Designing a minibinder for a histidine triad nucleotide-binding protein

The target is a histidine triad nucleotide-binding protein from Bacteria candidate phyla.

Target sequence: MASIFTKIISREIPAEIVYETDNLIAIKDINPKAKTHILIIPKKEIETINDLETEDREVLADLFFAAKKIASDLGISEGYKLQFNVGEKGGQEVFHIHLHLLSNI

Starting binder: NREARRRRILIRFRNEMKFARRYVEYYRERARQLPEGEEEERARLERIIQSYLAHMAESFERFLEEMRQ

Predicted structure:
């Protein structure tokens, strides 16, 4: 199912893109919960963390390495939080997995 | 089960609409704050708003289709 993130990836809907590879895109959250709030989104459509399969290991690795690179590029390597919200009751709003990168420094 | 399926469809539709509405509101506020004479930027923001509204309309049509099944 095509989510709002799928349309951002395809450029049908614009967003503030801060980083992109062949396999993922990173955008600014428009309602930030910290001084820095980036959403790191795999281009592969996976709805929740509960839907991951073993072949998705590299998808996860890519997200965390992208977070490391983005944090370095922004000068916040000394402190940031990485977070998934899983399912509606875990606060997930868009059912396309995405890693939150948050920092107040 | 059909009841569980329909509940999932409703929750995902509601959340998708809520998320898209935040973008519409964000860009509408940006447009309201533009200085006079920024016609190119205002037009750009309006096109962005229309793309999110179109997504919301498409999501509603998909919701109706899924609920018929």
């Amino acid at each position: 199912m095509a989510s709002i993130f799928t349309k951002i990836i395809s450029r049908e809907i614009p967003a503030e893109i801060v980083y992109e590879t062949d396999n993922l895109i990173a955008i600014k959250d428009i309602n930030p919960k910290a001084k820095t709030h980036i959403l790191i989104i795999p281009k592969k459509e996976i709805e929740t963390i509960n839907d991951l399969e073993t072949e998705d290991r590299e998808v996860l690795a890519d997200l965390f390495f992208a977070a490391k690179k983005i944090a370095s590029d922004l000068g916040i390597s000394e402190g940031y939080k990485l977070q998934f919200n899983v399912g509606e009751k875990g606060g997930q709003e868009v059912f396309h997995i995405h890693l939150h990168l948050l920092s107040n420094i | 089960n059909r009841e569980a399926r329909r509940r999932r469809i409703l929750i995902r539709f509601r959340n998708e609409m809520k998320f898209a509405r935040r973008y519409v509101e964000y860009y509408r506020e940006r447009a309201r704050q533009l200085p006079e004479g920024e016609e190119e930027e205002r037009a750009r923001l309006e096109r962005i708003i229309q793309s999110y509204l179109a997504h919301m309309a498409e999501s509603f049509e998909r919701f109706l289709e899924e609920m018929r099944q």

All structures and binding effects described here are computed, not measured.

What does H55F do in the binder's second helix? Predicted affinity is about the same, so the starting design remains the incumbent, the best so far. Phenylalanine lies against the target's I4, K7 and I13 as histidine does, but cannot hydrogen-bond to K7. The binder's E16 also loses its hold on target I4.

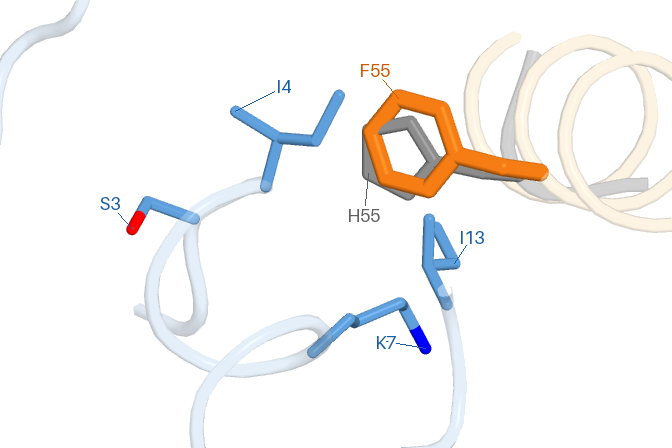
H55F beside target S3, I4, K7 and I13, with the old side chain gray, the new one orange and target residues blue. Only one of the repeated predictions is pictured each time, with dashes for its possible hydrogen bonds; some don't hold up in repeat predictions, and the text doesn't count them.

And with first-helix substitutions alongside it, in R8S+R12K+H55F? This variant is predicted to bind more tightly and becomes the incumbent. Binder position 8 has no lasting target contact either way, while K12 preserves arginine's salt bridge to target E47 and its packing against F95. F55 meets target S3, I4 and K7. Since H55F alone is neutral, the gain presumably involves its companions, though the contacts do not show how.

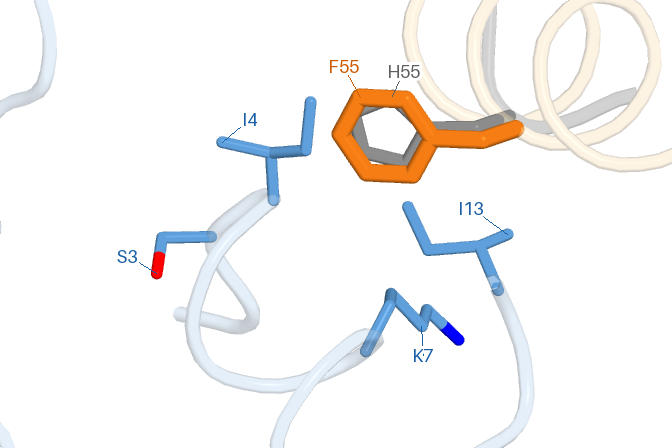
H55F with target S3, I4, K7 and I13.

How does A20V fare in the first helix? Predicted affinity is much higher, and valine is carried forward. Alanine hardly reaches target I4, whereas valine's extra methyl groups rest against it, probably filling a hydrophobic gap. Nearby, the binder's F19 gains target L39, Y23 hydrogen-bonds to the backbone of target K28, and Y26 hydrogen-bonds to target E16.

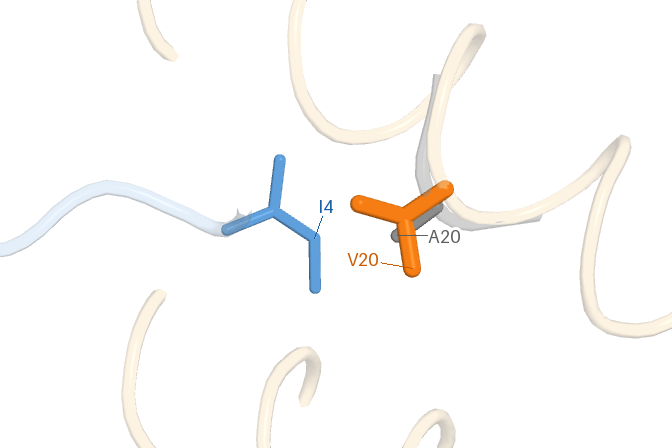
A20V with target I4.

What about V20L at the same position? It is predicted to bind far more weakly, so valine stays. Leucine still contacts target I4, but the neighboring links to target L39, K28 and E16 vanish. The longer side chain may prop the helix away from the surface, suggesting a space too large for alanine and too tight for leucine.

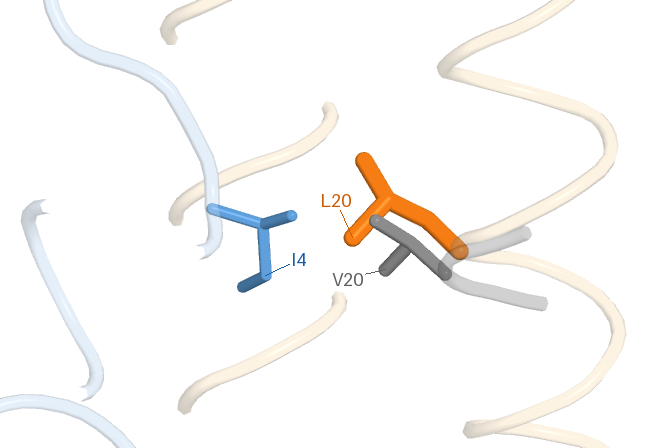
V20L with target I4.

Does reversing a second-helix charge with R62D matter? The computed effect is negligible, and the incumbent stands. Aspartate keeps contact with target M1 but gives up arginine's hydrogen bond to the A2 backbone. The binder's F55 and S59 now also meet M1, perhaps compensating.

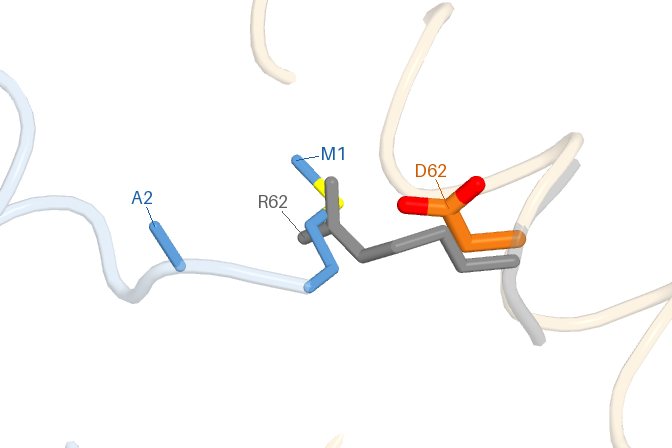
R62D with target M1 and A2.

What follows from N15G in the first helix? It is expected to help, and glycine joins the incumbent. Asparagine rests against target E93, which glycine only grazes, and the binder's I11 gains contact with target F95. Glycine usually destabilizes a helix, but removing the side chain may let this one settle better against the target loop.

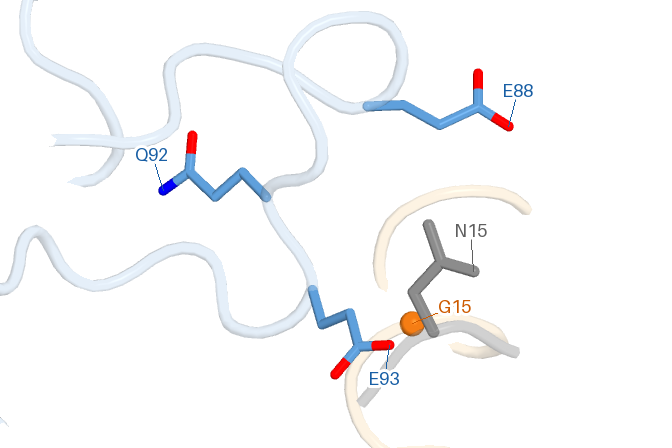
N15G with target E88, Q92 and E93.

How does the first helix take K12N+F19W+Y26L? Predicted affinity is much lower, and the variant is dropped. N12 replaces the salt bridge to target E47 with a hydrogen bond. W19 loses target L39 and picks up E93, while L26 keeps target I30 and adds N31. The binder's Y23 switches its hydrogen bond from the target's K28 backbone to D29. No single substitution can be blamed.

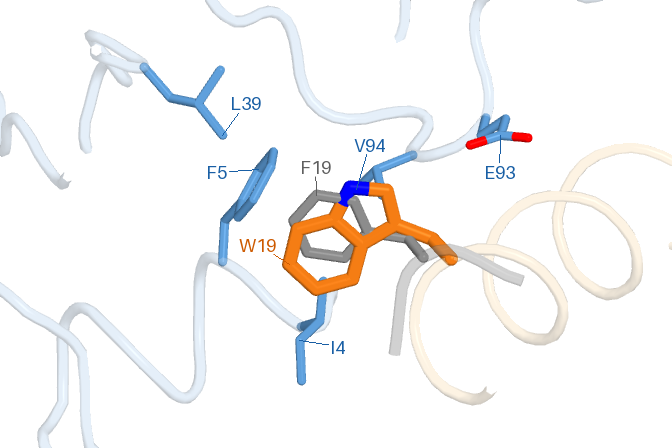
F19W with target I4, F5, L39, E93 and V94.

What happens with K12N+E16W+F19H, along the same helix? The combination is computed to be highly unfavorable and is discarded. The binder cannot be placed reliably, so its new contacts are unknown. In the incumbent, K12 pairs with target E47, E16 hydrogen-bonds to the backbone of target I4, and F19 sits among target I4, F5, L39 and V94. Disturbing these together plausibly removes too much support.

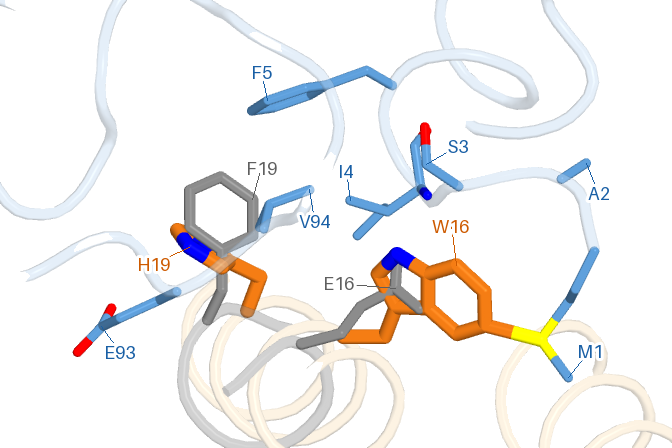
E16W and F19H with target residues including I4, F5, E93 and V94.

Where does I11H+K12N+Y52W, spanning both helices, lead? It is predicted to diminish binding sharply, leaving the incumbent in place. H11 hydrogen-bonds to target E88 but loses isoleucine's contact with F95, and N12 lets go of target E47. W52 retains tyrosine's contacts and adds target I8. The missing salt bridge is a reasonable suspect, although K12N is not isolated here.

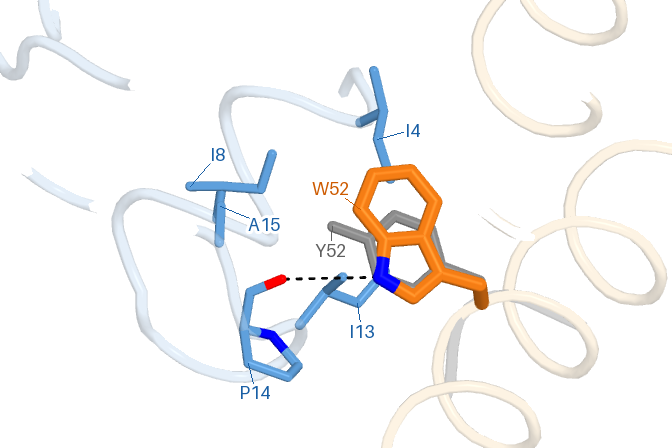
Y52W with target I4, I8, I13, P14 and A15.

What comes of S51L+Y52W+L53Q in the second helix? Predicted affinity hardly moves, and none is kept. L51 rests on target P14, which serine only brushes, and position 53 still has no consistent target contact. W52 covers target I4, I8 and I13 and, like tyrosine, hydrogen-bonds to the P14 backbone. Tryptophan thus seems tolerated, pointing to binder position 11 or 12 for the previous loss.

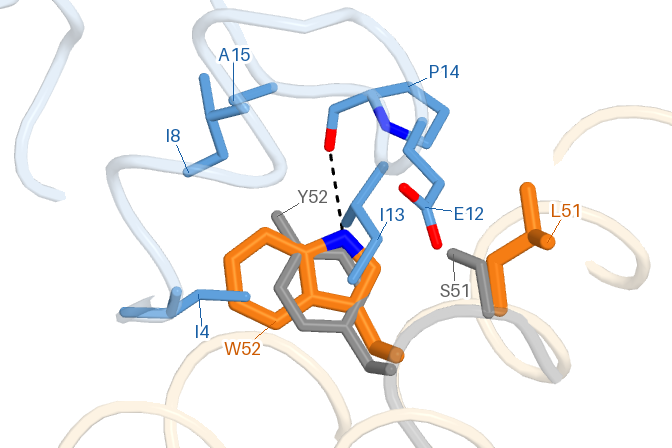
Y52W and S51L with target I4, I8, E12, I13, P14 and A15.

How does K12I+R22Q+Y52N compare? It is expected to hurt considerably and is set aside. In the first helix, I12 keeps target F95 and Q22 hydrogen-bonds to target N31, but these uncharged residues forfeit the salt bridges to target E47 and E93. In the second, the small N52 scarcely reaches target I4 and I13 and loses the P14 hydrogen bond. Lost charge pairing and lost aromatic packing could both contribute.

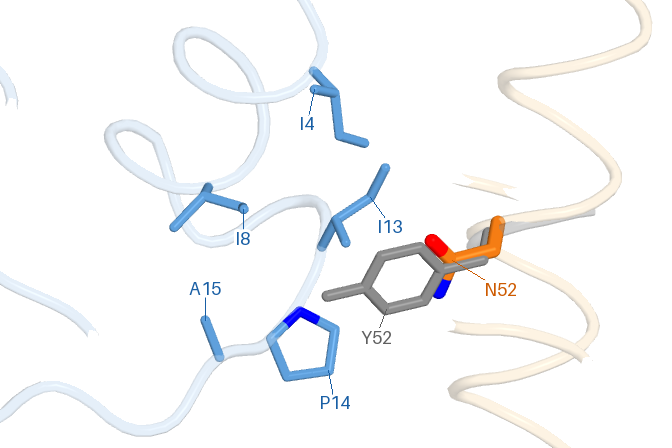
Y52N with target I4, I8, I13, P14 and A15.

What is the effect of Y23R+E36P+S51L? It is predicted to boost binding, and all three substitutions enter the incumbent. R23, in the first helix, keeps the hydrogen bond to the target's K28 backbone but sheds tyrosine's packing against I30. L51 makes fuller contact with target P14. P36 makes no regular target contact, though proline might stiffen the binder's connecting loop. The credit cannot be divided among them.

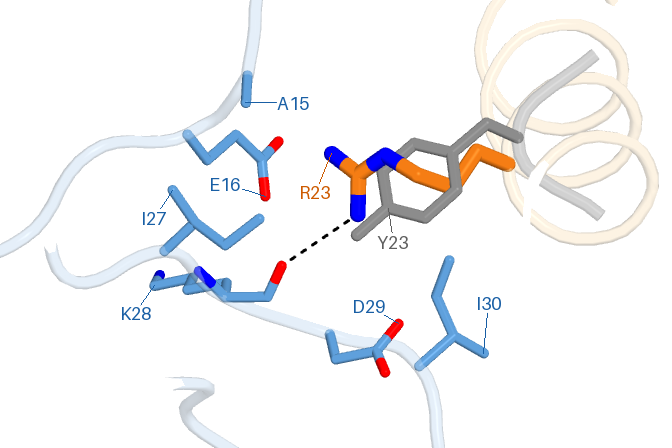
Y23R with target A15, E16, I27, K28, D29 and I30.

Does side-chain branching matter in L51I? The variant is predicted to bind about equally well, so leucine remains. Isoleucine keeps target P14 and adds I13, while the neighboring binder residue Y52 trades packing against target I4 for P14. Either hydrophobic shape appears to suit this loop.

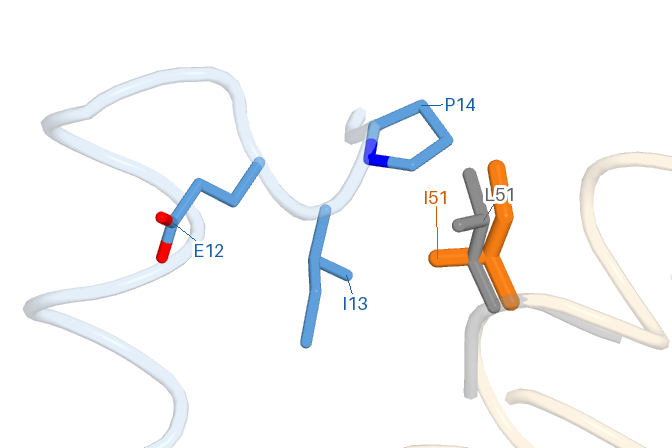
L51I with target E12, I13 and P14.

What does G15N+Y52R+A54G bring? Predicted affinity is far lower, and the incumbent is retained. No dependable bound arrangement emerges, so only the old contacts offer clues. The variant reverses the favorable N15G and removes the aromatic ring lying against target I4 and I13. Binder A54 has no stable target contact, but glycine there could loosen the second helix.

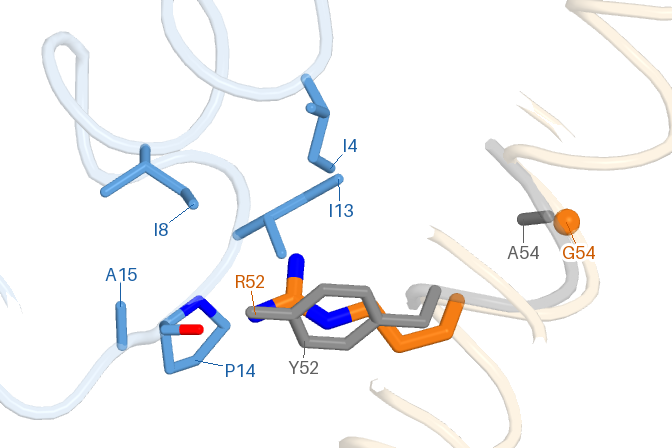
Y52R and A54G laid onto the earlier design's pose, with target I4, I8, I13, P14 and A15.

What about K18R in the first helix? It is computed to be neutral and is not adopted. Arginine forms a salt bridge with target E93, which lysine only skims. That may add little because exposed charges are already well satisfied by water.

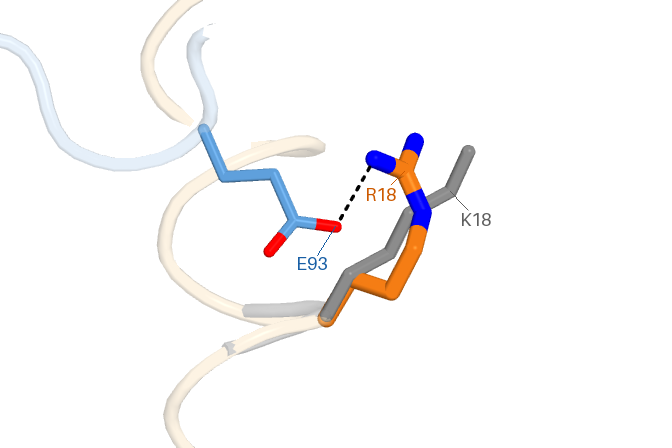
K18R with target E93.

How does the same helix respond to I11T? Predicted binding is essentially unchanged, and isoleucine stays. The smaller, more polar threonine still lies against target E88 and F95, suggesting that this position does not need isoleucine's full hydrophobic bulk.

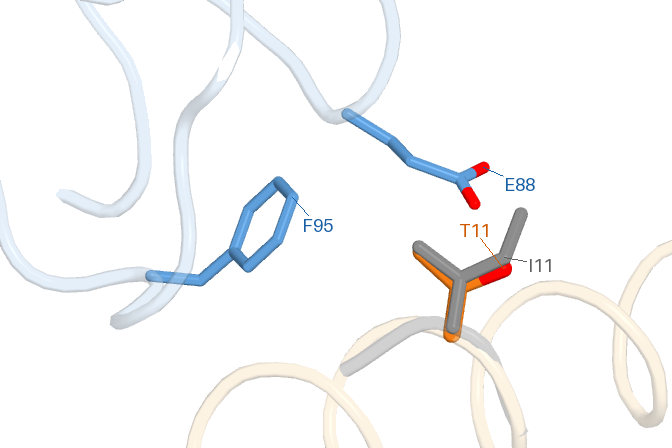
I11T with target E88 and F95.

What results from E16P+V20A+L51A? The variant is predicted to bind much more weakly and is rejected. Proline lacks both glutamate's carboxylate and a backbone NH, and binder position 16 loses its hydrogen bonds to the target backbone at I4 and E93. Proline may also distort the first helix. A20 withdraws from target I4, undoing an earlier large gain, while A51 still meets target P14. The first-helix substitutions therefore seem the likelier causes.

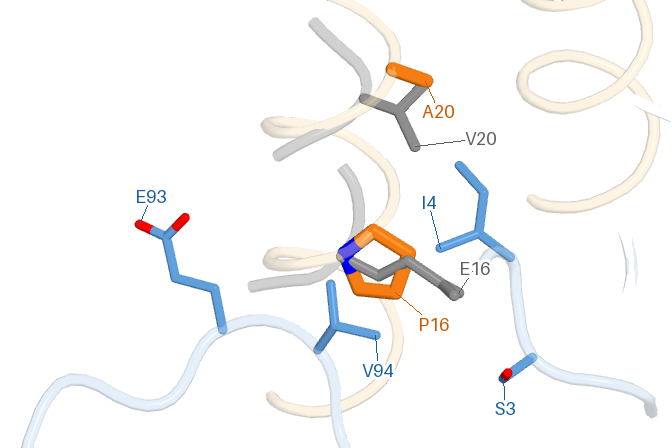
E16P and V20A with target S3, I4, E93 and V94.

What does R62E do in the second helix? Little difference in affinity is expected, so arginine is kept. In this incumbent it only brushes target A2, whereas glutamate lies against target M1 and hydrogen-bonds to its backbone. As with R62D, contacts at this possibly mobile chain end seem to count for little.

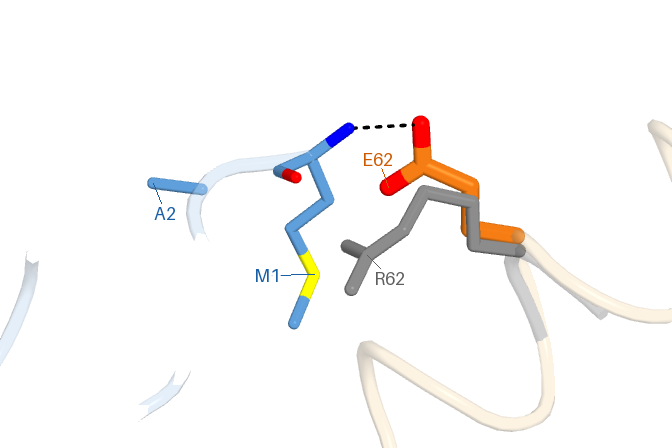
R62E with target M1 and A2.

And F19W on its own? Predicted affinity is about level, and phenylalanine remains. Tryptophan keeps target I4, F5, L39 and V94 and extends to I8 and I27, so the hydrophobic patch appears to accept a larger ring without rewarding it. The loss with K12N+F19W+Y26L thus more likely reflects the other substitutions or the combination, though the incumbent has since changed.

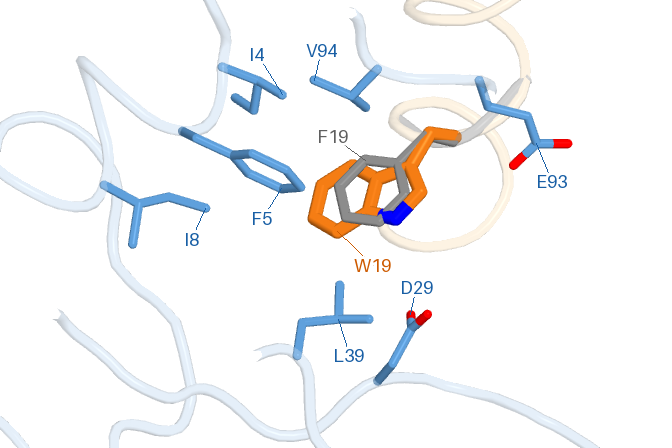
F19W with target I4, F5, I8, D29, L39, E93 and V94.

Which design is best overall? The last incumbent carries R8S+R12K+N15G+A20V+Y23R+E36P+S51L+H55F. It is predicted to bind far more tightly than the starting design, and its interface is modelled with confidence.

Final binder: NREARRRSILIKFRGEMKFVRRRVEYYRERARQLPPGEEEERARLERIIQLYLAFMAESFERFLEEMRQ

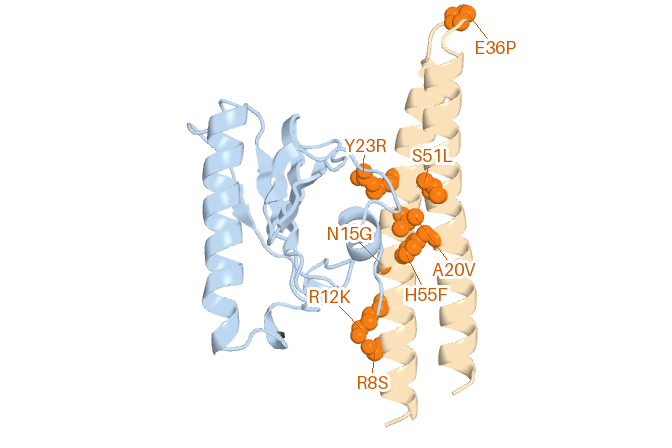
The whole final complex, with the target pale blue, the binder pale orange and side chains that differ from the start as orange spheres.

What does this target want from a binder? The predictions favor close hydrophobic packing around target I4 from both helices. The clearest preference is valine at binder position 20, where alanine and leucine both fare much worse. Around it they favor aromatic rings: phenylalanine or tryptophan at 19, facing target F5, L39 and V94, and tyrosine or probably tryptophan at 52, which also hydrogen-bonds to the target's P14 backbone. Binder F55 and leucine or isoleucine at 51 extend this surface, although neither position shows a gain in isolation.

Beside that core, the favored binder has glycine at 15, a positive charge at 12 for target E47, and glutamate at 16 bonded to the target backbone. Its R22 pairs with target E93, R23 bonds to the backbone of target K28, and Y26 and R30 engage target E16. Support for these polar contacts comes only from combined substitutions or the modelled structure. Variants with an uncharged residue at binder position 12, proline or tryptophan at 16, or a nonaromatic residue at 52 all have much lower predicted affinity, so these are best avoided, though each comes with other substitutions. Extra contacts from binder positions 18 and 62 bring no predicted benefit.